# Fitting a nanobody to a DUF2795 protein

A site made of both helix and loop poses two chemical problems. Helices keep their backbone hydrogen bonds to themselves and present side chains, here a mix of greasy and charged ones. Loops expose backbone groups that need new partners once water is displaced. Our target, a DUF2795 domain-containing protein from Intrasporangiaceae, sets both problems side by side.

Target sequence: MTDEEVRRMTMVHPAPGTTGDRADGSLAADLADLRLVLADQSFPARQDDLIAACLGRGTPSRLCCRLAKLSREAVYDDLGQVLADVEAAALATG

Starting binder, a 113-residue nanobody: DVQLQASGGGSVQAGGSLRLSCVASQNLSASYPRGWYRQVPGSQRERVALIGNSITYYAGSVEGRFTISRDNAKNSIYLQMNNLKPEDSAVYYCRAWGGGDYWGQGTQVTVSS

Predicted starting complex, target first:
Amino acid sequence: MTDEEVRRMTMVHPAPGTTGDRADGSLAADLADLRLVLADQSFPARQDDLIAACLGRGTPSRLCCRLAKLSREAVYDDLGQVLADVEAAALATG
Amino acid sequence: DVQLQASGGGSVQAGGSLRLSCVASQNLSASYPRGWYRQVPGSQRERVALIGNSITYYAGSVEGRFTISRDNAKNSIYLQMNNLKPEDSAVYYCRAWGGGDYWGQGTQVTVSS
């Protein structure tokens, strides 16, 4: 593991008024952001690991809330499994 | 098939600016992030700037100088490159990915000192 990977990317939030859909907190939009937030996440991972990555630098709390709805007991082997469960949780609309 | 078309490269002196554009031939899912990558011959392609919906990431070497933006109405992303340095010289590629993975053909940026 190289130190270079630890310092590669810095999150910068876009200006708030850039979307036509106001709360563009739709599932599809959040999945795009989650793919970026979790891009360098190591697997296997549990919810705690994912939330820790999400709570990193400046991530909107909405995205962390999506991850907080996942099962504490699940162990994920890759990002695709995580996003599938985020999608399933959103459809349950609890 | 989806094609990404990158443009806007060219030659500029150090300290100058360029704006890269990338247009998709079809509307891609909002769940697909987009990005700009660059490659110098003999090196691996590296991430330069990435954009989701409300989140952007920048390589440390370009932060504060480059700005990625996205215009969904035009199926386009942009990279504004200010205060260019010779080490920014590379072929720049745009990418969109998610369920599929799409790359542009690249546009050359050359910065002379």
């Amino acid at each position: 593991m190289t130190d270079e990977e630890v310092r590669r990317m810095t999150m910068v939030h876009p200006a708030p008024g850039t979307t036509g859909d106001r709360a563009d907190g739709s599932l599809a939009a959040d999945l795009a952001d989650l793919r970026l937030v979790l891009a360098d996440q190591s697997f296997p991972a549990r919810q705690d690991d994912l939330i820790a990555a999400c709570l990193g630098r400046g991530t909107p709390s909405r995205l962390c809330c999506r991850l907080a709805k996942l099962s504490r007991e699940a162990v994920y082997d890759d990002l695709g499994q995580v996003l599938a469960d985020v999608e399933a949780a959103a459809l349950a609309t609890g | 098939d989806v094609q990404l078309q990158a443009s806007g490269g060219g030659s500029v002196q150090a300290g100058g600016s360029l704006r890269l554009s990338c247009v998709a031939s079809q509307n891609l899912s909002a769940s697909y992030p987009r990005g700009w990558y660059r490659q110098v011959p003999g090196s691996q392609r590296e991430r330069v700037a990435l954009i989701g919906n409300s989140i952007t990431y920048y390589a440390g070497s370009v932060e504060g100088r480059f700005t990625i933006s996205r215009d969904n109405a035009k199926n386009s992303i942009y990279l504004q490159m200010n205060n260019l340095k010779p080490e920014d010289s590379a072929v720049y590629y745009c990418r969109a990915w998610g369920g599929g993975d799409y790359w542009g053909q690249g546009t050359q940026v050359t910065v002379s000192s």

Every structure and every change in binding described here is computed, not measured. Numbering runs sequentially along each chain, without an antibody scheme. Each design is built on the best so far, the incumbent, and compared with it.

## 1. S54T

Q: Ser54, in the binder's CDR2 loop, hydrogen-bonds to target Asp33 through both backbone and side chain. Would S54T leave binding unaffected?

A: Yes, predicted binding is essentially unaffected, and the incumbent stays. Threonine keeps both bonds and adds contact with target Pro14. Retaining the hydroxyl probably makes the swap easy.

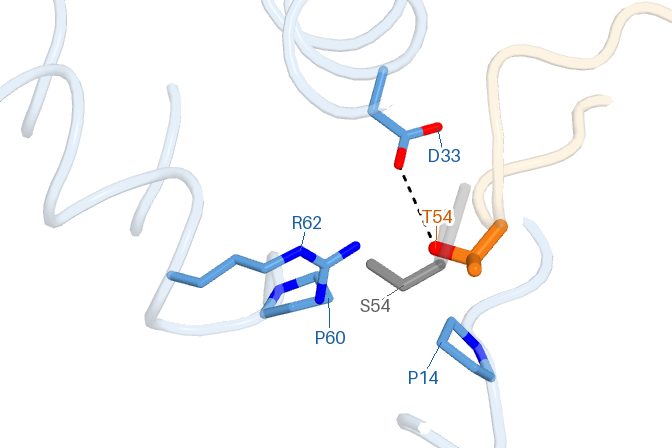
S54T, with the old side chain gray, the new one orange, and target Pro14, Asp33, Pro60 and Arg62 blue. Throughout, dashed lines are the polar contacts of just the one model drawn; some don't hold up in repeat predictions, and the text doesn't count them.

## 2. S54R

Q: How does S54R rate, given that it removes the binder hydroxyl bonded to target Asp33?

A: Most likely harmful, by the prediction. No reliable bound arrangement emerges. Arginine complements aspartate in charge, but may be too long to reproduce serine's close bond.

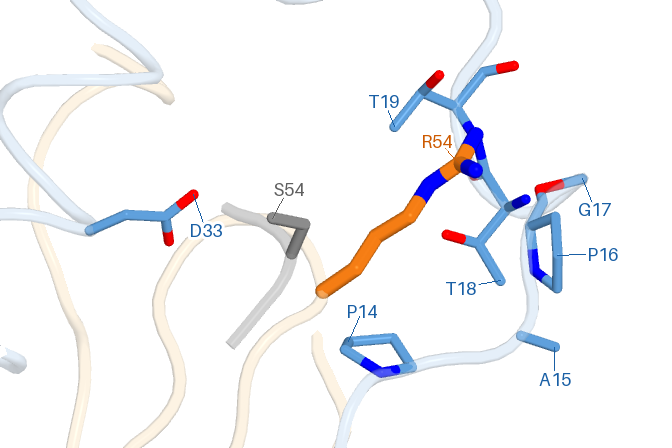
S54R overlaid on the earlier pose, near target Pro14 through Thr19 and Asp33.

## 3. Y32F, G52T and T56I

Q: Binder Tyr32 grazes target Ala32, Gly52 grazes Ala32, Asp33 and Leu36, and Thr56 bonds to the backbone of Val12. Do Y32F, G52T and T56I disrupt association?

A: Yes, predicted association suffers, and the binder's placement is uncertain. Crowding at position 52 or the lost hydroxyl at 56 could contribute, but the effects cannot be separated.

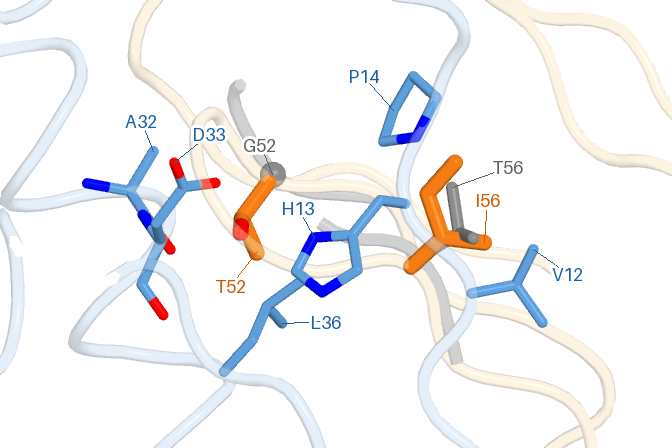
T56I and G52T overlaid on the earlier pose, with target Val12, Ala32, Asp33 and Leu36.

## 4. N53H

Q: Binder Asn53 rests against target Ala29, and its backbone bonds to Asp33. True or false: N53H weakens binding?

A: True, it is predicted to bind less well. The complex is poorly defined, so an awkward fit for the rigid ring is only a guess.

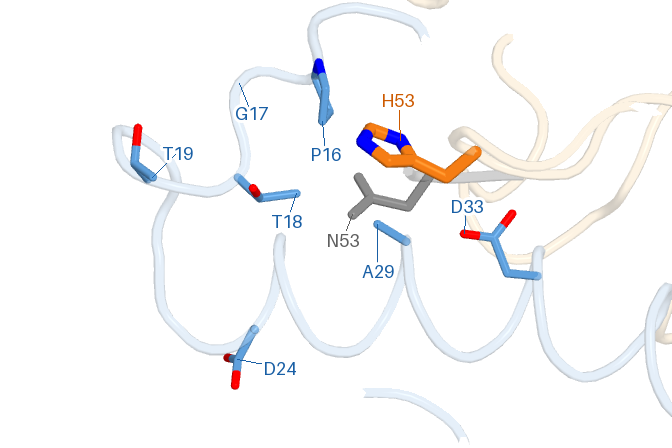
N53H beside target Thr18, Asp24, Ala29 and Asp33.

## 5. T56N

Q: Binder Thr56 holds the backbone of target Val12 with its own backbone and its hydroxyl. What happens with T56N?

A: Predicted binding decreases, leaving no dependable contacts to inspect. Polarity alone seems insufficient, perhaps because asparagine carries its bonding groups farther from the main chain.

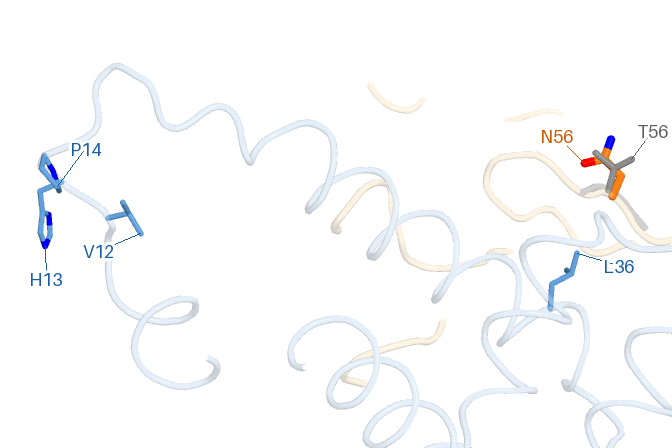
T56N with target Val12, His13, Pro14 and Leu36.

## 6. Y58K

Q: Binder Tyr58 pairs backbones with target Thr10 and leans on Val12. Is it true that Y58K leaves binding unaffected?

A: Yes, computed binding hardly moves, and the incumbent keeps tyrosine. Lysine preserves both interactions, while binder Arg47 picks up target Val6. Its hydrocarbon stem plausibly stands in for the ring.

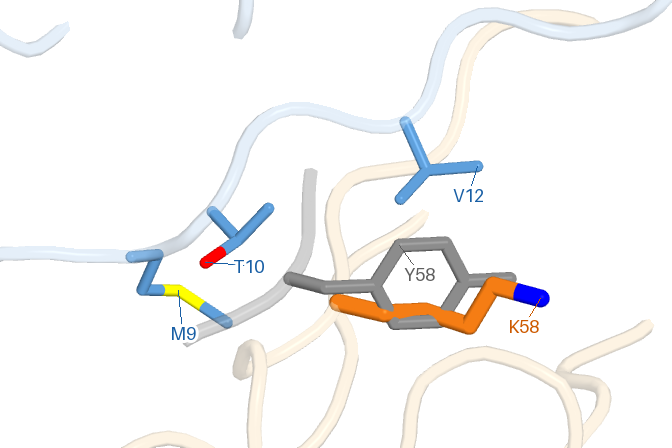
Y58K alongside target Met9, Thr10 and Val12.

## 7. Y57V

Q: Binder Tyr57 lies against target Met9, Met11, Leu36 and Val37. How does Y57V rate?

A: Most likely beneficial: predicted binding improves, and this design becomes the incumbent. Val57 touches target Met9 and Val12. Binder Ile51 now meets target Ala15, and Ser54 pairs backbones with it. Binder Ile55 trades Met11 for Val12 and loses its backbone bond to Asp33. The smaller side chain may let the target's loop settle more favorably along CDR2.

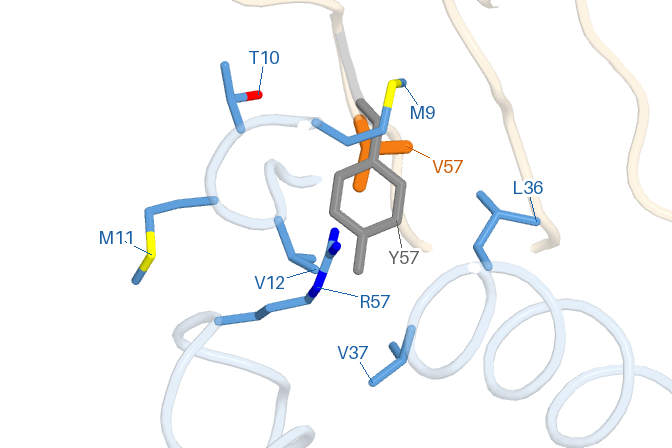
Y57V among target Met9, Met11, Val12, Leu36 and Val37.

## 8. I55L, T56E and A59P

Q: Binder Ile55 contacts target Val12, Asp33, Leu36 and Pro60. Thr56 now bonds to the target's His13 backbone and touches Ala15, while Ala59 skims the loop around Met9. Do I55L, T56E and A59P disrupt association?

A: Yes, predicted association falls sharply, with no clear docking arrangement. Reshaped packing, a new charge and proline's backbone constraint are all possible causes.

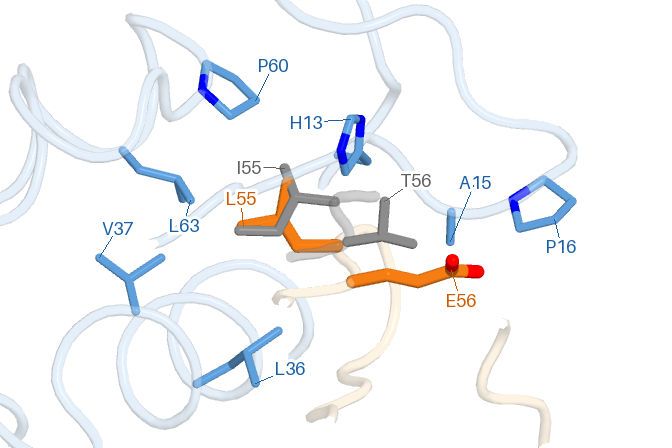
I55L and T56E with target His13, Ala15, Leu36 and Pro60.

## 9. P33T, I51L and G52D

Q: Binder Pro33 sits against target Ala32, Arg35 and Leu36, Ile51 meets Ala15, and Gly52 brushes the helix around Asp33. True or false: P33T, I51L and G52D together weaken binding?

A: True, modelled binding is far weaker, and the geometry is unreliable. A carboxylate near target Asp33 might be repelled, though this design does not isolate that substitution.

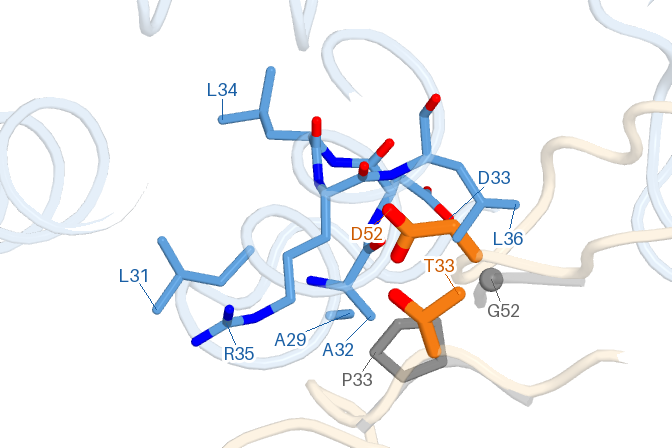
P33T and G52D overlaid on the earlier pose, with target Ala32, Asp33, Arg35 and Leu36.

## 10. G98D

Q: Gly98, in the binder's CDR3, only just reaches target Arg35. What happens if we introduce G98D?

A: Predicted binding decreases greatly. Asp98 finds no lasting partner, and binder Ser31, Pro33 and Glu63 lose their packing against target Ala28, Arg35 and Thr10, respectively. Replacing a flexible glycine may reshape CDR3 and shift the binder.

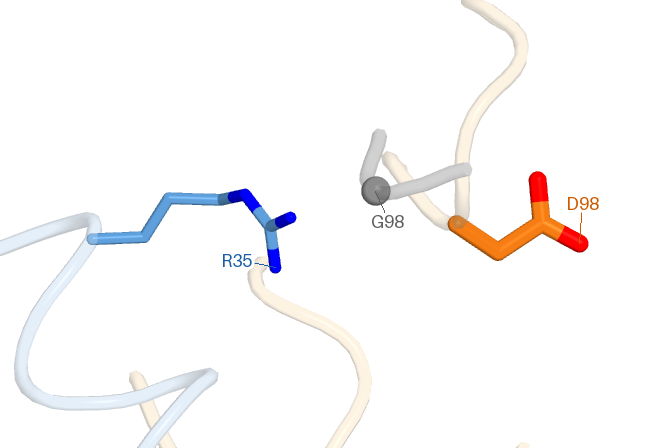
G98D and target Arg35.

## 11. L50Y, G52I and T56V

Q: Binder Leu50 bridges target Met9 and Leu36, Gly52 skirts the helix, and Thr56 bonds to His13. Would L50Y, G52I and T56V leave binding unaffected?

A: No, binding is predicted to drop steeply, and no convincing complex forms. Added bulk at 50 and 52 or the missing hydroxyl at 56 could be responsible.

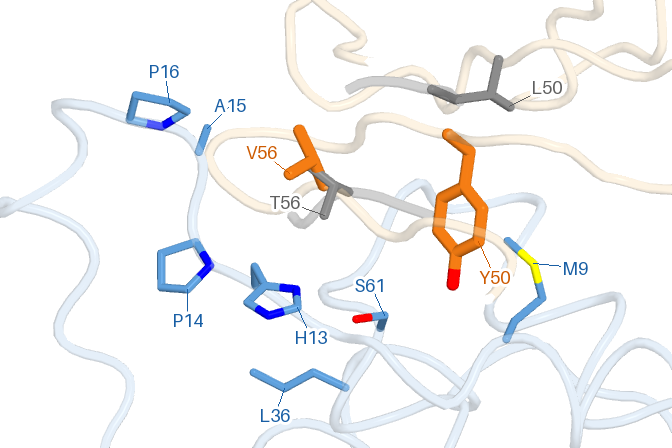
T56V and L50Y near target Met9, His13, Ala15 and Leu36.

## 12. N53Q

Q: Binder Asn53 still contacts target Ala29 and Asp33. How does N53Q rate?

A: Most likely very harmful, according to the prediction. Glutamine adds just one methylene, yet the binder's position becomes uncertain. The extended amide may lack a partner, but no contacts establish this.

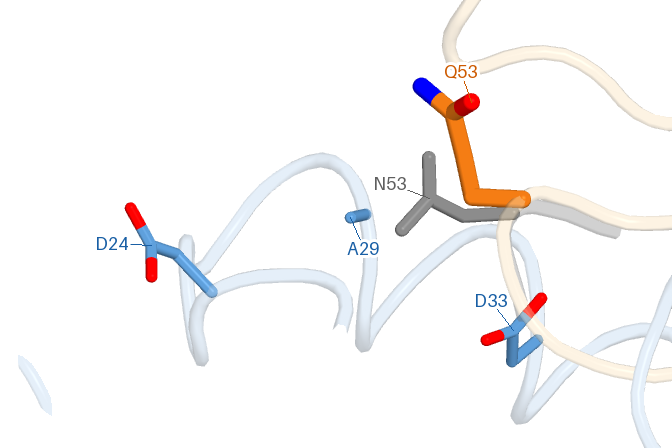
N53Q beside target Asp24, Ala29 and Asp33.

## 13. P33A, N53V and S54T

Q: Binder Pro33 touches target Ala32, Arg35 and Leu36, Asn53 contacts Ala29 and Asp33, and Ser54 bonds to Ala15 and Asp33. Do P33A, N53V and S54T disrupt association?

A: No, predicted association is strongly promoted, and all three join Val57 in the new incumbent. Ala33 keeps only the Arg35 contact, Val53 preserves asparagine's interactions, and Thr54 retains serine's bonds while adding packing and a hydrogen bond with target Arg62. Elsewhere, the backbone of binder Ser31 bonds to target Arg35, and binder Arg47 bonds to the backbone of target Ala39.

Valine may better suit the nonpolar Ala29, and alanine may relax CDR1. The credit belongs to the group, since S54T alone is about neutral in the starting design.

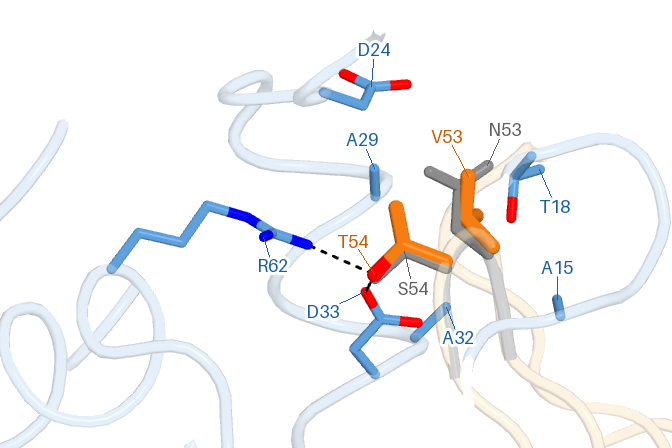
S54T and N53V with target Ala15, Ala29, Asp33 and Arg62.

## 14. S31V, T54K and Y58L

Q: Binder Ser31 contacts target Ala28, Leu31 and Arg35, Thr54 links Ala15, Asp33 and Arg62, and Tyr58 engages Thr10 and His13. True or false: S31V, T54K and Y58L weaken binding?

A: True, expected binding is much poorer, without a trustworthy structure. Lysine at 54 echoes the earlier arginine by replacing a hydroxyl with a long cation, though the other substitutions may also matter.

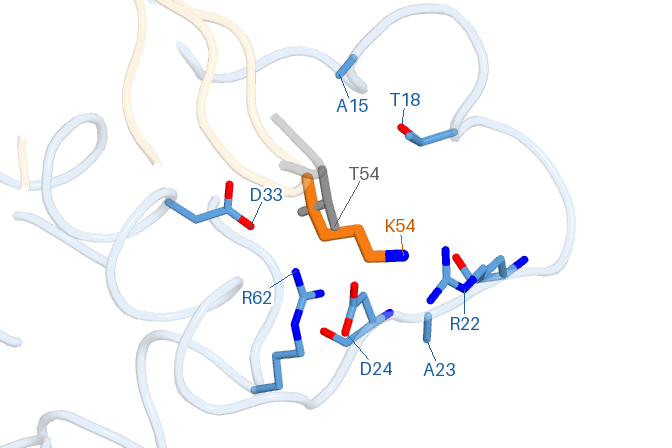
T54K overlaid on the earlier pose, near target Ala15, Asp24, Asp33 and Arg62.

## 15. I51M, V53I and W97Q

Q: Binder Ile51, Val53 and Trp97 rest on target Ala15, Ala29 and Arg35, respectively. What happens with I51M, V53I and W97Q?

A: Computed binding decreases sharply, and the interface is unresolved. Losing tryptophan's broad face against arginine is one plausible cause, untested on its own.

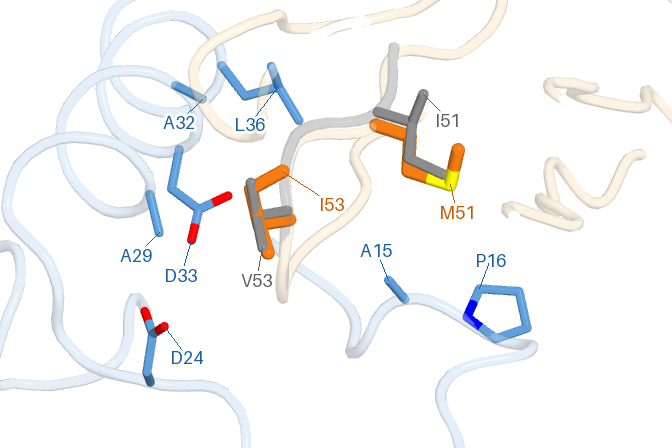
V53I and I51M with target Ala15, Pro16, Ala29 and Asp33.

## 16. T56F

Q: Binder Thr56 touches target Ala15 and bonds to the His13 backbone through both main chain and hydroxyl. Is it true that T56F leaves binding unaffected?

A: No, predicted binding drops a long way. Phe56 keeps the backbone pairing and spreads over target His13 through Pro16, but the hydroxyl bond is gone. Binder Ile55 gains target His13 and Glu63 bonds to Thr10, while Ile51 loses Ala15 and Ser69 loses Pro16. The extra packing apparently cannot repay those losses.

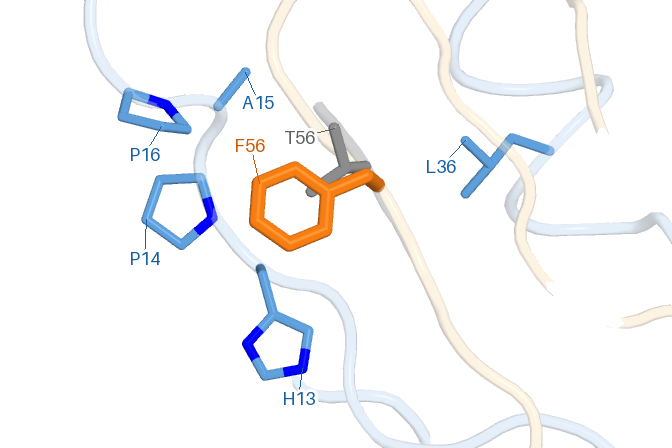
T56F beside target His13, Pro14, Ala15 and Pro16.

## 17. G99S

Q: Binder Gly99 makes only glancing contact with target Arg35. How does G99S rate?

A: Most likely neutral: predicted binding is similar, and the incumbent stands. Serine's contact is equally faint, suggesting room for a small side chain at this edge.

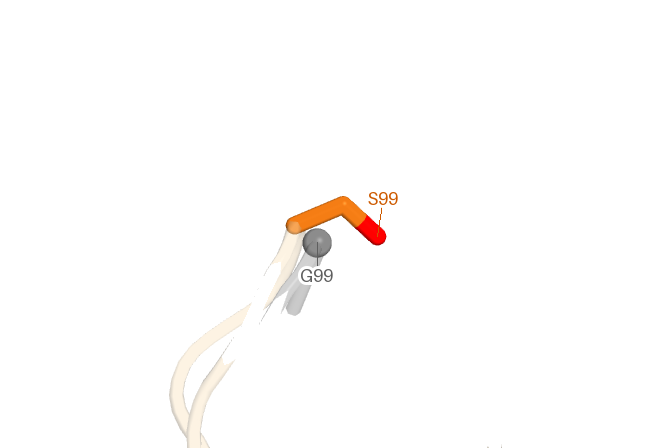
G99S, with no target residue close enough to draw.

## 18. V53M

Q: Binder Val53 touches target Ala29 and bonds through its backbone to Asp33. Does V53M disrupt association?

A: No, modelled association is about the same, and valine stays. Methionine keeps both interactions. Length alone therefore seems a poor explanation for the histidine and glutamine results. Polarity may matter more, although those designs have different neighboring residues.

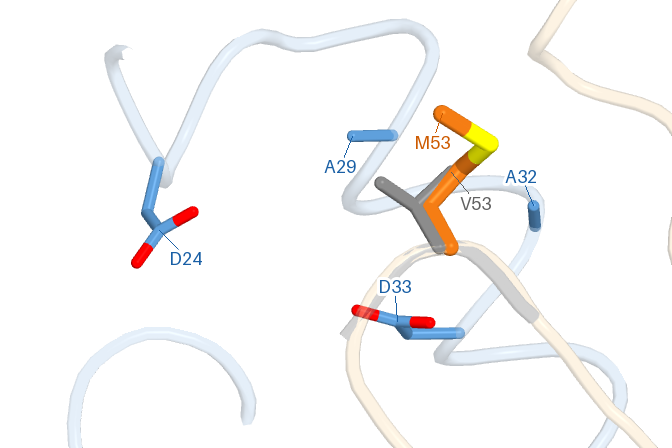
V53M near target Asp24, Ala29, Ala32 and Asp33.

## 19. A33W

Q: Binder Ala33 sits against target Arg35. True or false: with A33W, the design no longer binds as well as the incumbent?

A: True, it is predicted to bind far less well, with no settled placement. A space that accommodates proline or alanine is probably too tight for tryptophan.

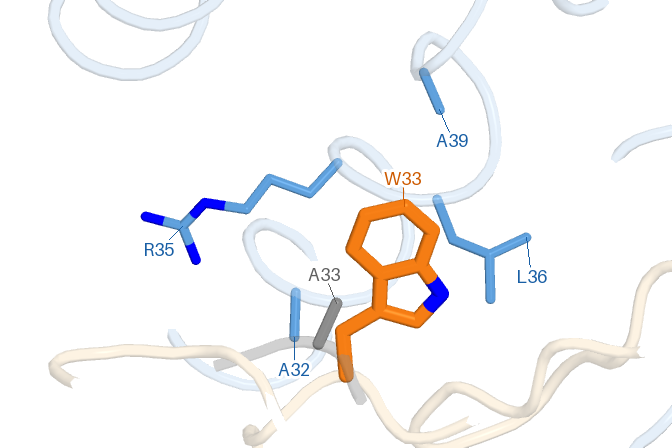
A33W with target Ala32, Arg35, Leu36 and Ala39.

## The final design

The best overall is design 13, carrying P33A, N53V, S54T and Y57V. Its predicted binding is far better than the starting nanobody's, with moderate confidence in the modelled interface.

Final sequence: DVQLQASGGGSVQAGGSLRLSCVASQNLSASYARGWYRQVPGSQRERVALIGVTITVYAGSVEGRFTISRDNAKNSIYLQMNNLKPEDSAVYYCRAWGGGDYWGQGTQVTVSS

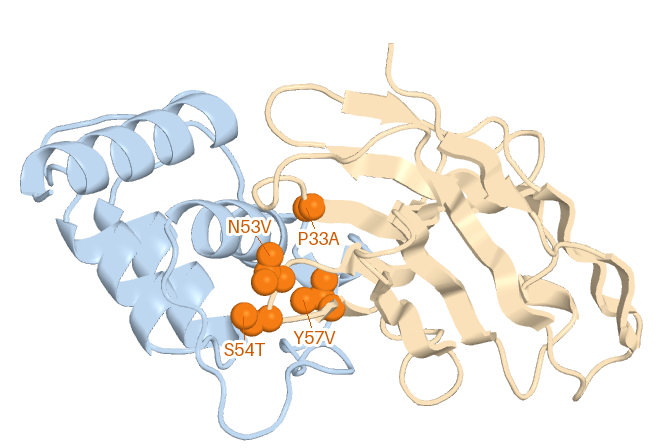
The final complex, with the target pale blue, the binder pale orange and side chains that differ from the start as orange spheres.

## What this target wants

The predictions favor a CDR2 that engages loop and helix together. Binder positions 54, 56 and 58 pair backbones with target Ala15, His13 and Thr10. Position 54 suits a small hydroxyl side chain facing target Asp33 and Arg62. Position 56 favors threonine, probably for its hydroxyl's bond to the loop, while 58 accepts tyrosine or lysine in the starting design.

Nonpolar packing surrounds these bonds. Binder Leu50, Ile55 and Val57 cover target Met9, Val12 and Leu36, with valine preferred to tyrosine at 57. Valine or methionine at 53 meets target Ala29. Beyond CDR2, binder Ser31, a small residue at 33 and Trp97 gather around target Arg35, while framework Glu46 and Arg47 form salt bridges, never varied here, with target Arg7 and Asp40.

In the binder, the predictions disfavor tryptophan at 33, histidine or glutamine at 53, arginine at 54, asparagine or phenylalanine at 56, and aspartate at 98. Keeping Gly52 looks prudent, though its replacements appear only in combinations. Overall they favor compact side chains that preserve the backbone pairing over added bulk or a charge that merely looks complementary.